Tuning a nanobody against an IraD/Gp25-like domain-containing protein

The target is an IraD/Gp25-like domain-containing protein, with this sequence: MVTIKDPIIEIEAGTALDSTAKEVYRNLQVLYNTVAGEQALDRDFGIDASILDHPQENAKVLLVAEYVRKTERYEPRASVARVEWTAGQSQDGTMTPKVVIELV

The starting nanobody, numbered sequentially rather than by an antibody scheme, is: QVQLVETGGGLVQPGGSLRLSCTASGFTLSNYIVYWVRQAPGKGLEWLSGISGRSGRTSYARSVKGRFTISRDNAKNTLYLQMNSLQPDDTAVYFCVKGHEDDDDDIDEYYWGQGTQVTVSS

The two are predicted to dock like this:
Amino acid sequence: MVTIKDPIIEIEAGTALDSTAKEVYRNLQVLYNTVAGEQALDRDFGIDASILDHPQENAKVLLVAEYVRKTERYEPRASVARVEWTAGQSQDGTMTPKVVIELV
Amino acid sequence: QVQLVETGGGLVQPGGSLRLSCTASGFTLSNYIVYWVRQAPGKGLEWLSGISGRSGRTSYARSVKGRFTISRDNAKNTLYLQMNSLQPDDTAVYFCVKGHEDDDDDIDEYYWGQGTQVTVSS
């Protein structure tokens, strides 16, 4: 079984960290830590948890697509530059996505 | 039933271009989010591009942005990936993937094609 942790959000180096950047960061924290379907008024808001039912290789690529799509829909001032994957302390199926964000 | 068939792969020289096709059957392509994904030899899967169903919004991985273009022909129920400025690192099997309906948070099965081989070599 693959364990994928909540993502770390990193704003790409060289980005001014003004009030807009802080607002975008907070919005993405909420977006990426919400399970899609939990918001009654907008059931697409958040991340599709069913992706985690897939084999690790498939789940990782589908999560990248999900982060990109949801960011473009819900926080268009940000763009996902890339997603990096970090193993936890254990190599036994614990992975943490690091979502690297560029402000547009 | 749901099927995705990729075609258009082949051997191409560095700097060259190819256009991949993914013909869908068993569903209306324009209602779903669809992706291109690749797997280089000995590597994991890499997401490349997506196009959302009704809105038609496109997205690209940073590694291919500006070189690859996703598009679709709804009359032919076919997804395309135009690949320009190909380099040896683009050598991979390329898959198309059917995702969920746009704006739908319901669980739906993800379907994968069989893949088409692209080889970039002199």
């Amino acid at each position: 079984m693959v364990t994928i942790k909540d993502p770390i959000i990193e704003i790409e180096a060289g980005t001014a960290l003004d009030s807009t950047a802080k607002e975008v960061y907070r919005n993405l924290q909420v977006l990426y830590n919400t399970v899609a379907g939990e918001q009654a008024l907008d059931r697409d808001f958040g991340i599709d948890a069913s992706i985690l039912d897939h084999p690790q290789e498939n789940a990782k690529v589908l999560l990248v697509a999900e982060y990109v799509r949801k960011t473009e829909r819900y926080e268009p001032r940000a763009s996902v530059a890339r997603v990096e994957w970090t193993a936890g302390q254990s190599q036994d199926g614990t992975m943490t996505p690091k979502v690297v964000i560029e402000l547009v | 039933q749901v099927q995705l068939v990729e075609t258009g792969g082949g051997l191409v020289q560095p700097g060259g271009s190819l256009r991949l096709s993914c013909t869908a059957s068993g569903f209306t392509l324009s209602n779903y989010i669809v992706y291109w994904v690749r797997q280089a030899p000995g590597k994991g899967l890499e997401w490349l591009s997506g196009i959302s169903g009704r809105s038609g919004r496109t997205s690209y991985a940073r590694s291919v942005k500006g070189r690859f273009t996703i598009s679709r022909d709804n009359a032919k129920n076919t997804l395309y990936l135009q690949m320009n400025s190909l380099q040896p690192d683009d050598t991979a099997v390329y898959f198309c993937v059917k995702g969920h309906e746009d704006d739908d948070d319901d669980i739906d099965e993800y379907y994968w094609g069989q893949g088409t081989q692209v080889t970039v070599s002199s």

Every structure and binding outcome here is a computer prediction, not a measurement.

We begin with Ile107→Gln in the binder's CDR3, where the isoleucine rests against the target's Ser50. If this change were made, would you expect a stronger or weaker binder? Neither; the prediction is comparable to before. The glutamine only grazes Ser50, which suggests that close packing here contributes little. The starting design remains the parent sequence, the best so far, on which the next step builds.

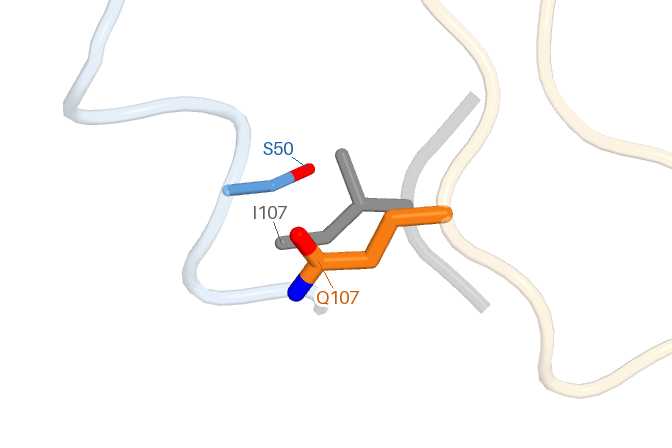
Ile107→Gln beside the target's Ser50, with the old side chain gray, the new one orange and target residues blue. In every panel, a dashed line is a polar contact in that particular model; the text follows the consensus of the predictions, so the two can differ.

Now take Thr58→Tyr/Tyr110→Thr. Thr58, in CDR2, only brushes the target's Glu72, while Tyr110, in CDR3, hydrogen-bonds to the target's Asp48 and lies against Ile51, His54 and Leu62. Weaker or stronger: the binder with both changes? Much weaker, by prediction, and no reliable bound arrangement emerges. Losing the well-connected tyrosine is a plausible cause, but this step cannot separate the two changes.

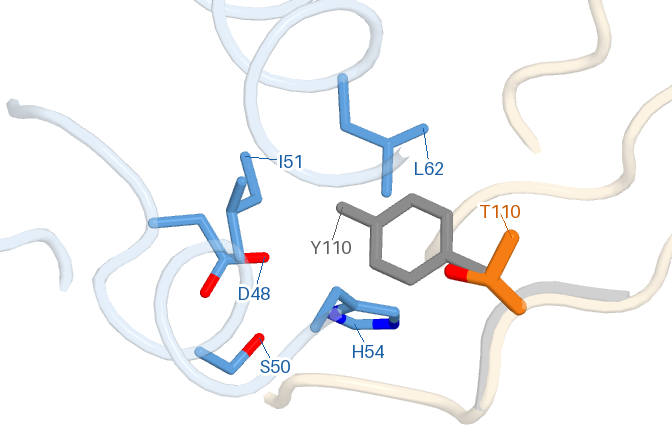
Tyr110→Thr, laid onto the parent's pose, with the target's Asp48, Ile51, His54 and Leu62.

Asp103, in CDR3, forms a salt bridge with the target's Arg73. If the binder carried Asp103→Gly, would its binding get stronger? No, predicted binding stays about the same, and the parent sequence stands. Glycine makes no lasting contact with the target, so the bridge seems dispensable, perhaps because water solvates those charges about as well as they satisfy each other.

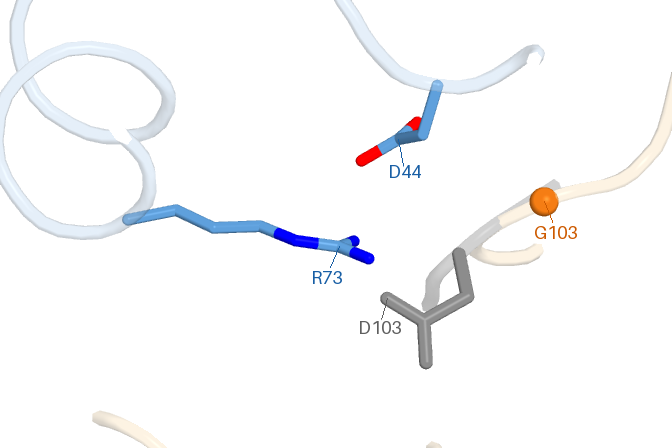
Asp103→Gly with the target's Asp44 and Arg73.

Ser59, in CDR2, lightly touches the target's Val68 and Glu72. With Ser59→Asp, would you call the result a stronger or weaker binder? Far weaker in the prediction, and the binder can no longer be placed with confidence. The likely trouble is a negative charge set beside acidic Glu72 and nonpolar Val68, neither of which can stabilize it. Serine stays.

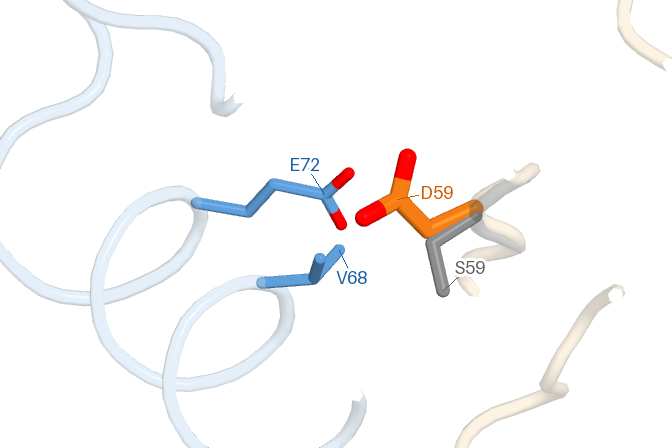
Ser59→Asp, laid onto the parent's pose, with the target's Val68 and Glu72.

Consider Tyr110→Leu, which replaces the binder's ring at the target's Asp48, Ile51, His54 and Leu62. Is this binder weaker or stronger? Weaker, as modelled, with no dependable docked structure. Leucine is hydrophobic, but it presumably cannot stand in for a side chain that both packs and hydrogen-bonds.

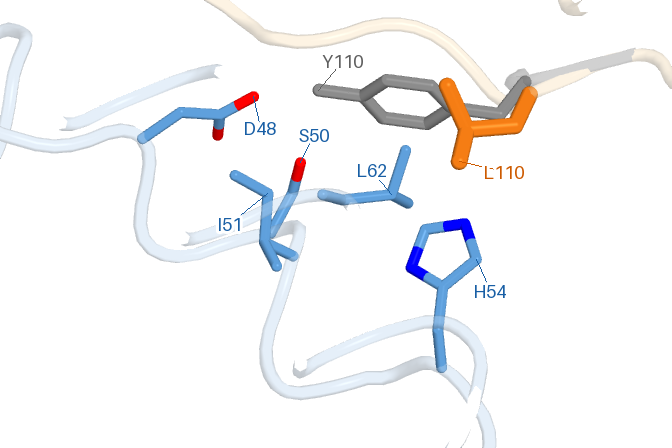
Tyr110→Leu, overlaid on the parent's pose, among the target's Asp48, Ile51, His54 and Leu62.

Tyr110→Phe keeps the ring that meets the target's Ile51, His54 and Leu62, and omits the hydroxyl. Would binding get stronger? No, it is predicted to weaken sharply, and the binding mode becomes uncertain. This points to the hydrogen bond with the target's Asp48 as important in this parent sequence. The contacts do not explain why phenylalanine fares worse than leucine.

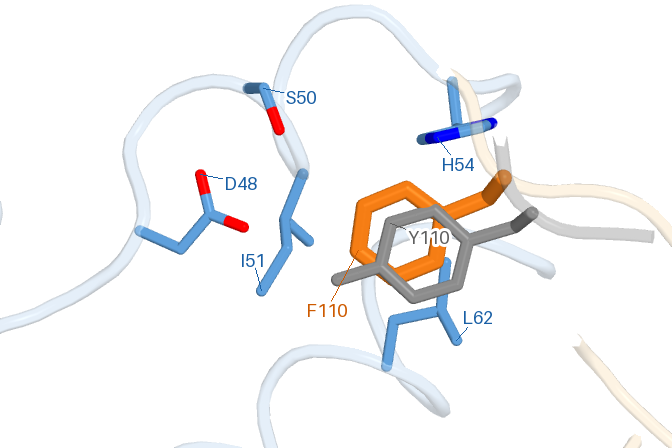
Tyr110→Phe with the target's Asp48, Ile51, His54 and Leu62.

Tyr110→Gly trades the side chain spanning that same target patch, from Asp48 to Leu62, for backbone flexibility. Would you expect a stronger or weaker binder? The prediction is much weaker, with no settled position on the target. Glycine has no side chain to pack or bond with, and it may also loosen CDR3.

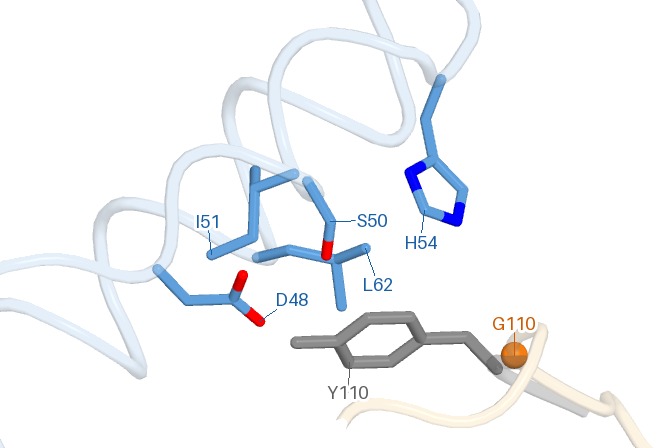
Tyr110→Gly, laid onto the parent's pose, facing the target's Asp48, Ile51, His54 and Leu62.

Next comes Arg57→Gln/Tyr110→Ala. Arg57, in CDR2, sits near the target's similarly charged Arg73, and Tyr110 holds the target's Asp48 and the patch beside it. Weaker or stronger with this pair? Far weaker, as computed, and the complex is too uncertain to read contacts from. Any relief of repulsion is probably swamped by the loss of tyrosine, so the effect of Arg57→Gln alone remains unknown.

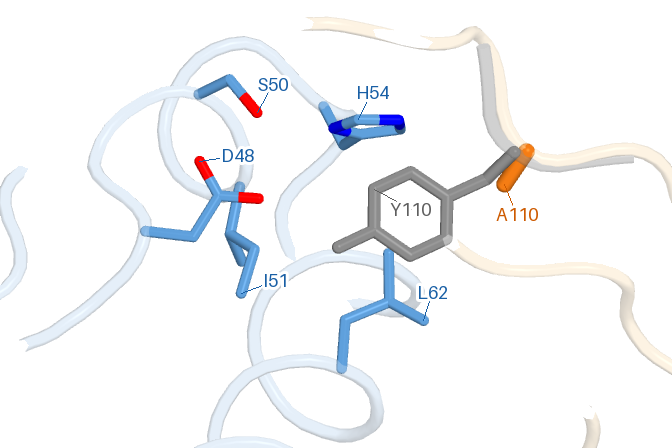
Tyr110→Ala, overlaid on the parent's pose, with the target's Asp48, Ile51, His54 and Leu62.

His100→Arg/Tyr110→Ile alters CDR3 residues that both hydrogen-bond to the target's Asp48, the tyrosine also packing nearby. If the binder carried both changes, would it bind more strongly? No, predicted binding falls steeply, and no trustworthy pose is found. Arginine could in principle pair with Asp48, but whatever it offers appears insufficient alongside isoleucine at position 110.

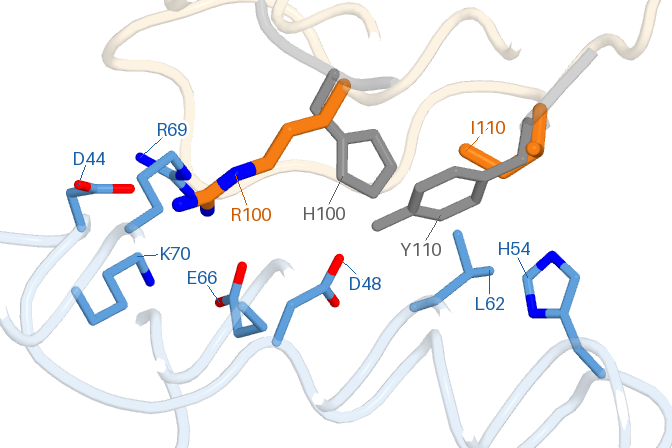
His100→Arg/Tyr110→Ile, laid onto the parent's pose, with target residues including Asp48, His54, Leu62 and Glu66.

What about Tyr110→Ile alone, replacing the tyrosine at the target's Asp48, Ile51, His54 and Leu62 while the binder keeps His100: stronger or weaker? Much weaker by prediction, again without a clear bound structure. This change is therefore enough to produce a large loss without the arginine. A branched aliphatic side chain probably lacks both the reach and the polar tip needed here.

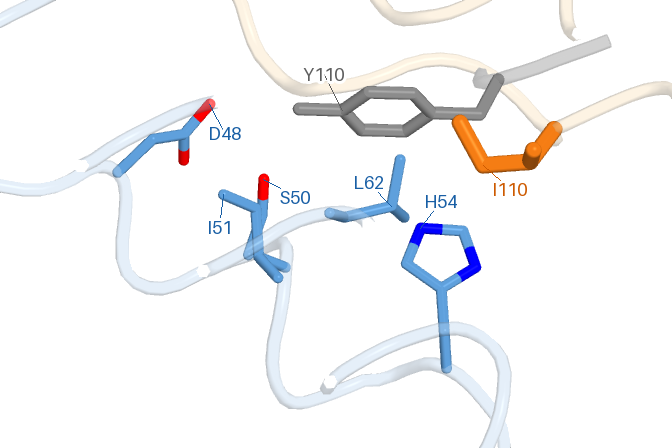
Tyr110→Ile with the target's Asp48, Ile51, His54 and Leu62.

His100→Val leaves the tyrosine alone and replaces the histidine that hydrogen-bonds to the target's Asp48. Weaker or stronger? Neither; the two are predicted to bind about equally. Valine only skims Asp48, and packing is also lost between binder Asp105 and target Arg43, and between binder Trp112 and target Val61. The histidine's bond seems to matter much less than the tyrosine's. The change is not kept.

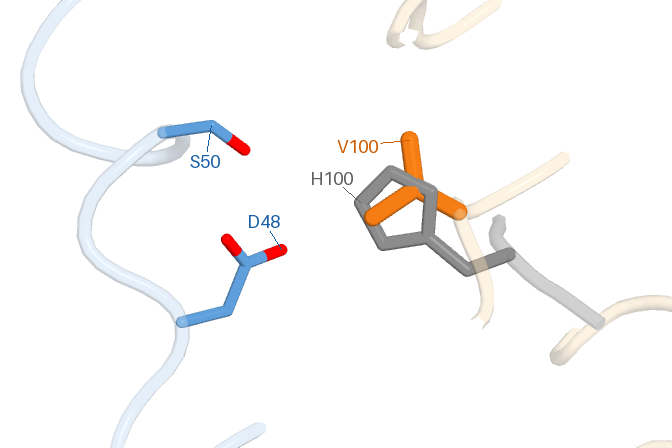
His100→Val near the target's Asp48 and Ser50.

Tyr110→Ser puts a different hydroxyl-bearing residue where the tyrosine meets the target's Asp48, Ile51, His54 and Leu62. Would binding get stronger? No, it is modelled as far weaker, and the binder's placement is unresolved. A hydroxyl alone seems insufficient, probably because serine cannot carry it as far or cover the nonpolar surface. The parent sequence is still the starting design.

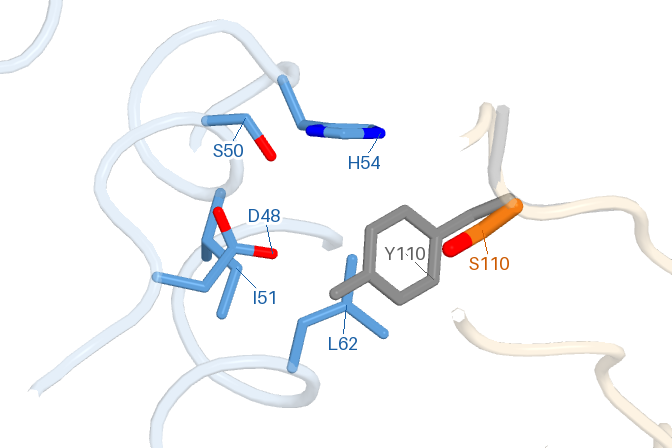
Tyr110→Ser, laid onto the parent's pose, with the target's Asp48, Ile51, His54 and Leu62.

Now take Gly99→Tyr/His100→Arg, in CDR3. Gly99 has no steady contact with the target, and His100 hydrogen-bonds to its Asp48. Would you call the result a stronger or weaker binder? Stronger, by prediction, and it becomes the parent sequence. Tyr99 hydrogen-bonds to Asp48 and packs against the target's Ile51, while Arg100 lies against Asp48 and forms a salt bridge with it. Meanwhile the binder's Tyr110 gives up Asp48 and Ile51, and its Ile33 loses contact with the target's Arg69. The new tyrosine appears to take over much of the old one's job, although the gain cannot be assigned to either change alone.

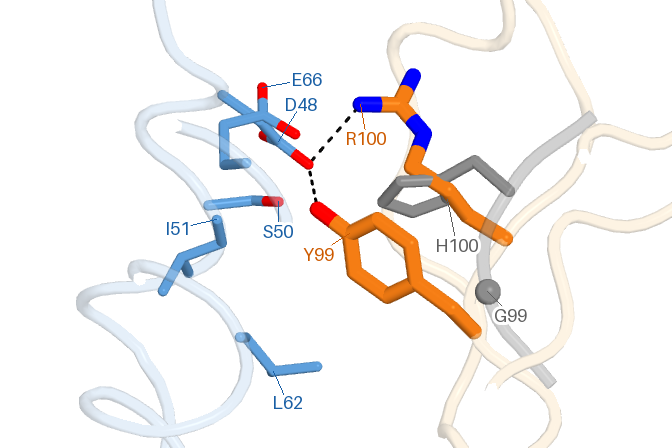
Gly99→Tyr/His100→Arg with the target's Asp48, Ser50, Ile51, Leu62 and Glu66.

In this parent sequence, Tyr110 rests against the target's His54. Weaker or stronger: the binder with Tyr110→Val? Stronger, as computed, and the change is carried forward. Valine keeps the His54 contact. With Tyr99 and Arg100 attending to the target's Asp48, a smaller residue may simply fit better beside them. Valine is untested in the starting design, but its relatives isoleucine and leucine both lower predicted binding there, so the difference probably lies in the new surroundings.

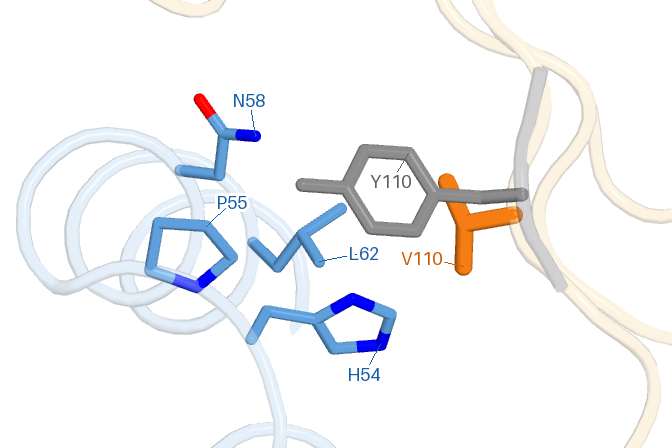
Tyr110→Val with the target's His54, Pro55, Asn58 and Leu62.

Ser52, in CDR2, makes only glancing contact with the target's Arg69. If the binder carried Ser52→Glu, would its binding get stronger? Yes, it is predicted to, and this becomes the parent sequence. Glu52 forms a salt bridge with Arg69, and its added length and opposite charge are the likely reasons for the gain. Compare Ser59→Asp, where the same charge, in the same loop, faces an acidic neighbor.

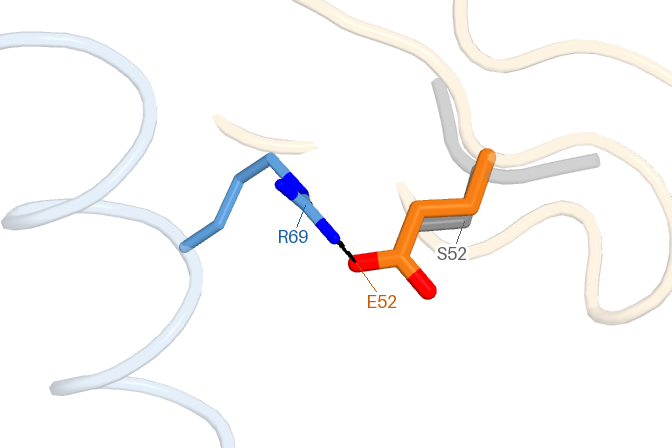
Ser52→Glu with the target's Arg69.

Consider Asn31→Gly/Thr58→Lys. Asn31, in CDR1, has no persistent target contact, and Thr58 just brushes the target's Glu72. Would you expect a stronger or weaker binder? Neither; predicted binding is comparable, and the pair is not kept. Gly31 likewise makes no steady contact, and Lys58 only grazes Glu72. An opposite charge nearby seems to add little when no salt bridge forms.

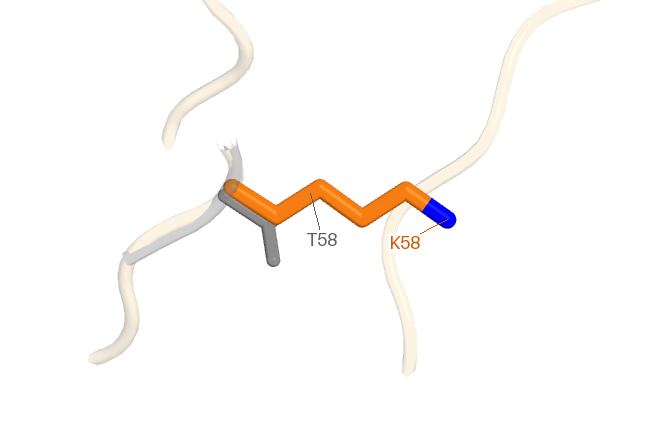
Thr58→Lys, with no target residue close enough to be drawn.

Take Tyr99→His/Asp105→Gln, both in CDR3. Tyr99 now hydrogen-bonds to the target's Asp48 and lies against Ile51 and Leu62, while Asp105 scarcely reaches the target's Arg43. Weaker or stronger? Much weaker in the prediction, so the parent sequence stands. His99 keeps the packing but loses the hydrogen bond, and Gln105 settles against the target's Ala36. The binder's Arg100 now sits near the target's positive Arg69 and Lys70, and the binder's Tyr35 loses its contact with Arg69. The missing bond and the new repulsion could explain the drop, though neither change is tested alone.

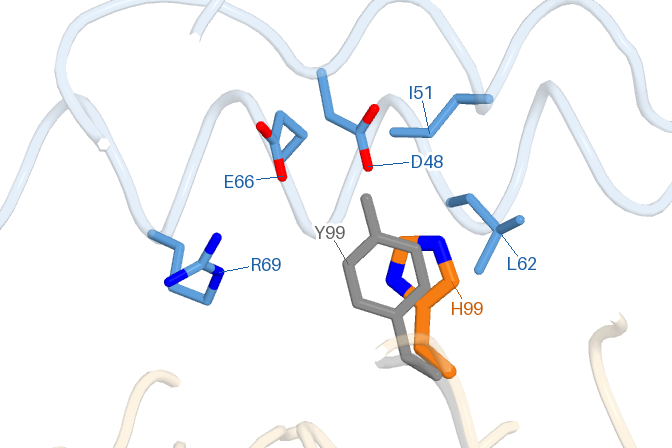
Tyr99→His with the target's Asp48, Ile51, Leu62, Glu66 and Arg69.

The best design overall carries Ser52→Glu/Gly99→Tyr/His100→Arg/Tyr110→Val. It has a confidently modelled interface and is predicted to bind far better than the start. Its sequence is: QVQLVETGGGLVQPGGSLRLSCTASGFTLSNYIVYWVRQAPGKGLEWLSGIEGRSGRTSYARSVKGRFTISRDNAKNTLYLQMNSLQPDDTAVYFCVKYREDDDDDIDEVYWGQGTQVTVSS

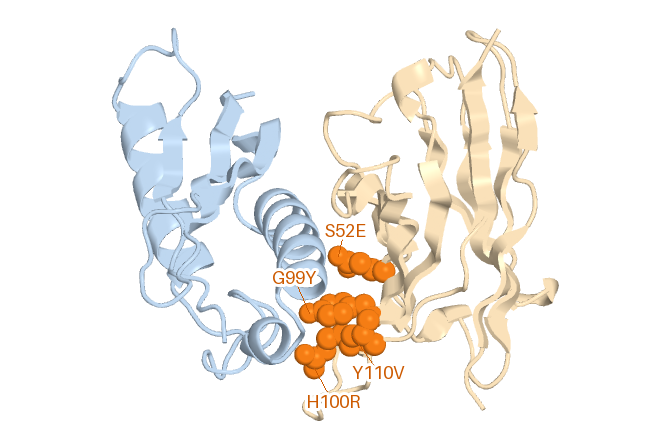
The whole final complex, with the target pale blue, the binder pale orange and the side chains that differ from the start as orange spheres.

So what does this target want from a binder? Above all, the predictions favor a tyrosine that hydrogen-bonds to the target's Asp48 while covering its Ile51 and Leu62. Binder position 110 supplies this at the start, and position 99 does so in the best design, with Arg100 adding a salt bridge to Asp48. Once that pair is present, the predictions favor a compact valine at 110 against the target's His54, and a glutamate at 52 to pair with the target's Arg69.

Around these, the binder's Ile33, Tyr35, Val37, Leu45, Trp47 and Trp112 lay nonpolar and aromatic side chains along the target's helical stretch from Glu57 to Arg69, and the binder's Arg62 pairs with the target's Glu102. These positions are never varied, so their importance is inferred from the modelled contacts alone. Binder positions 103 and 107 tolerate the changes tried, as do 31 and 58 when changed together.

The predictions disfavor an aspartate at binder position 59, beside the target's Val68 and Glu72, and they disfavor replacing whichever tyrosine currently holds the target's Asp48, even with another ring. Before changing such a residue, ask whether another one is ready to do its job.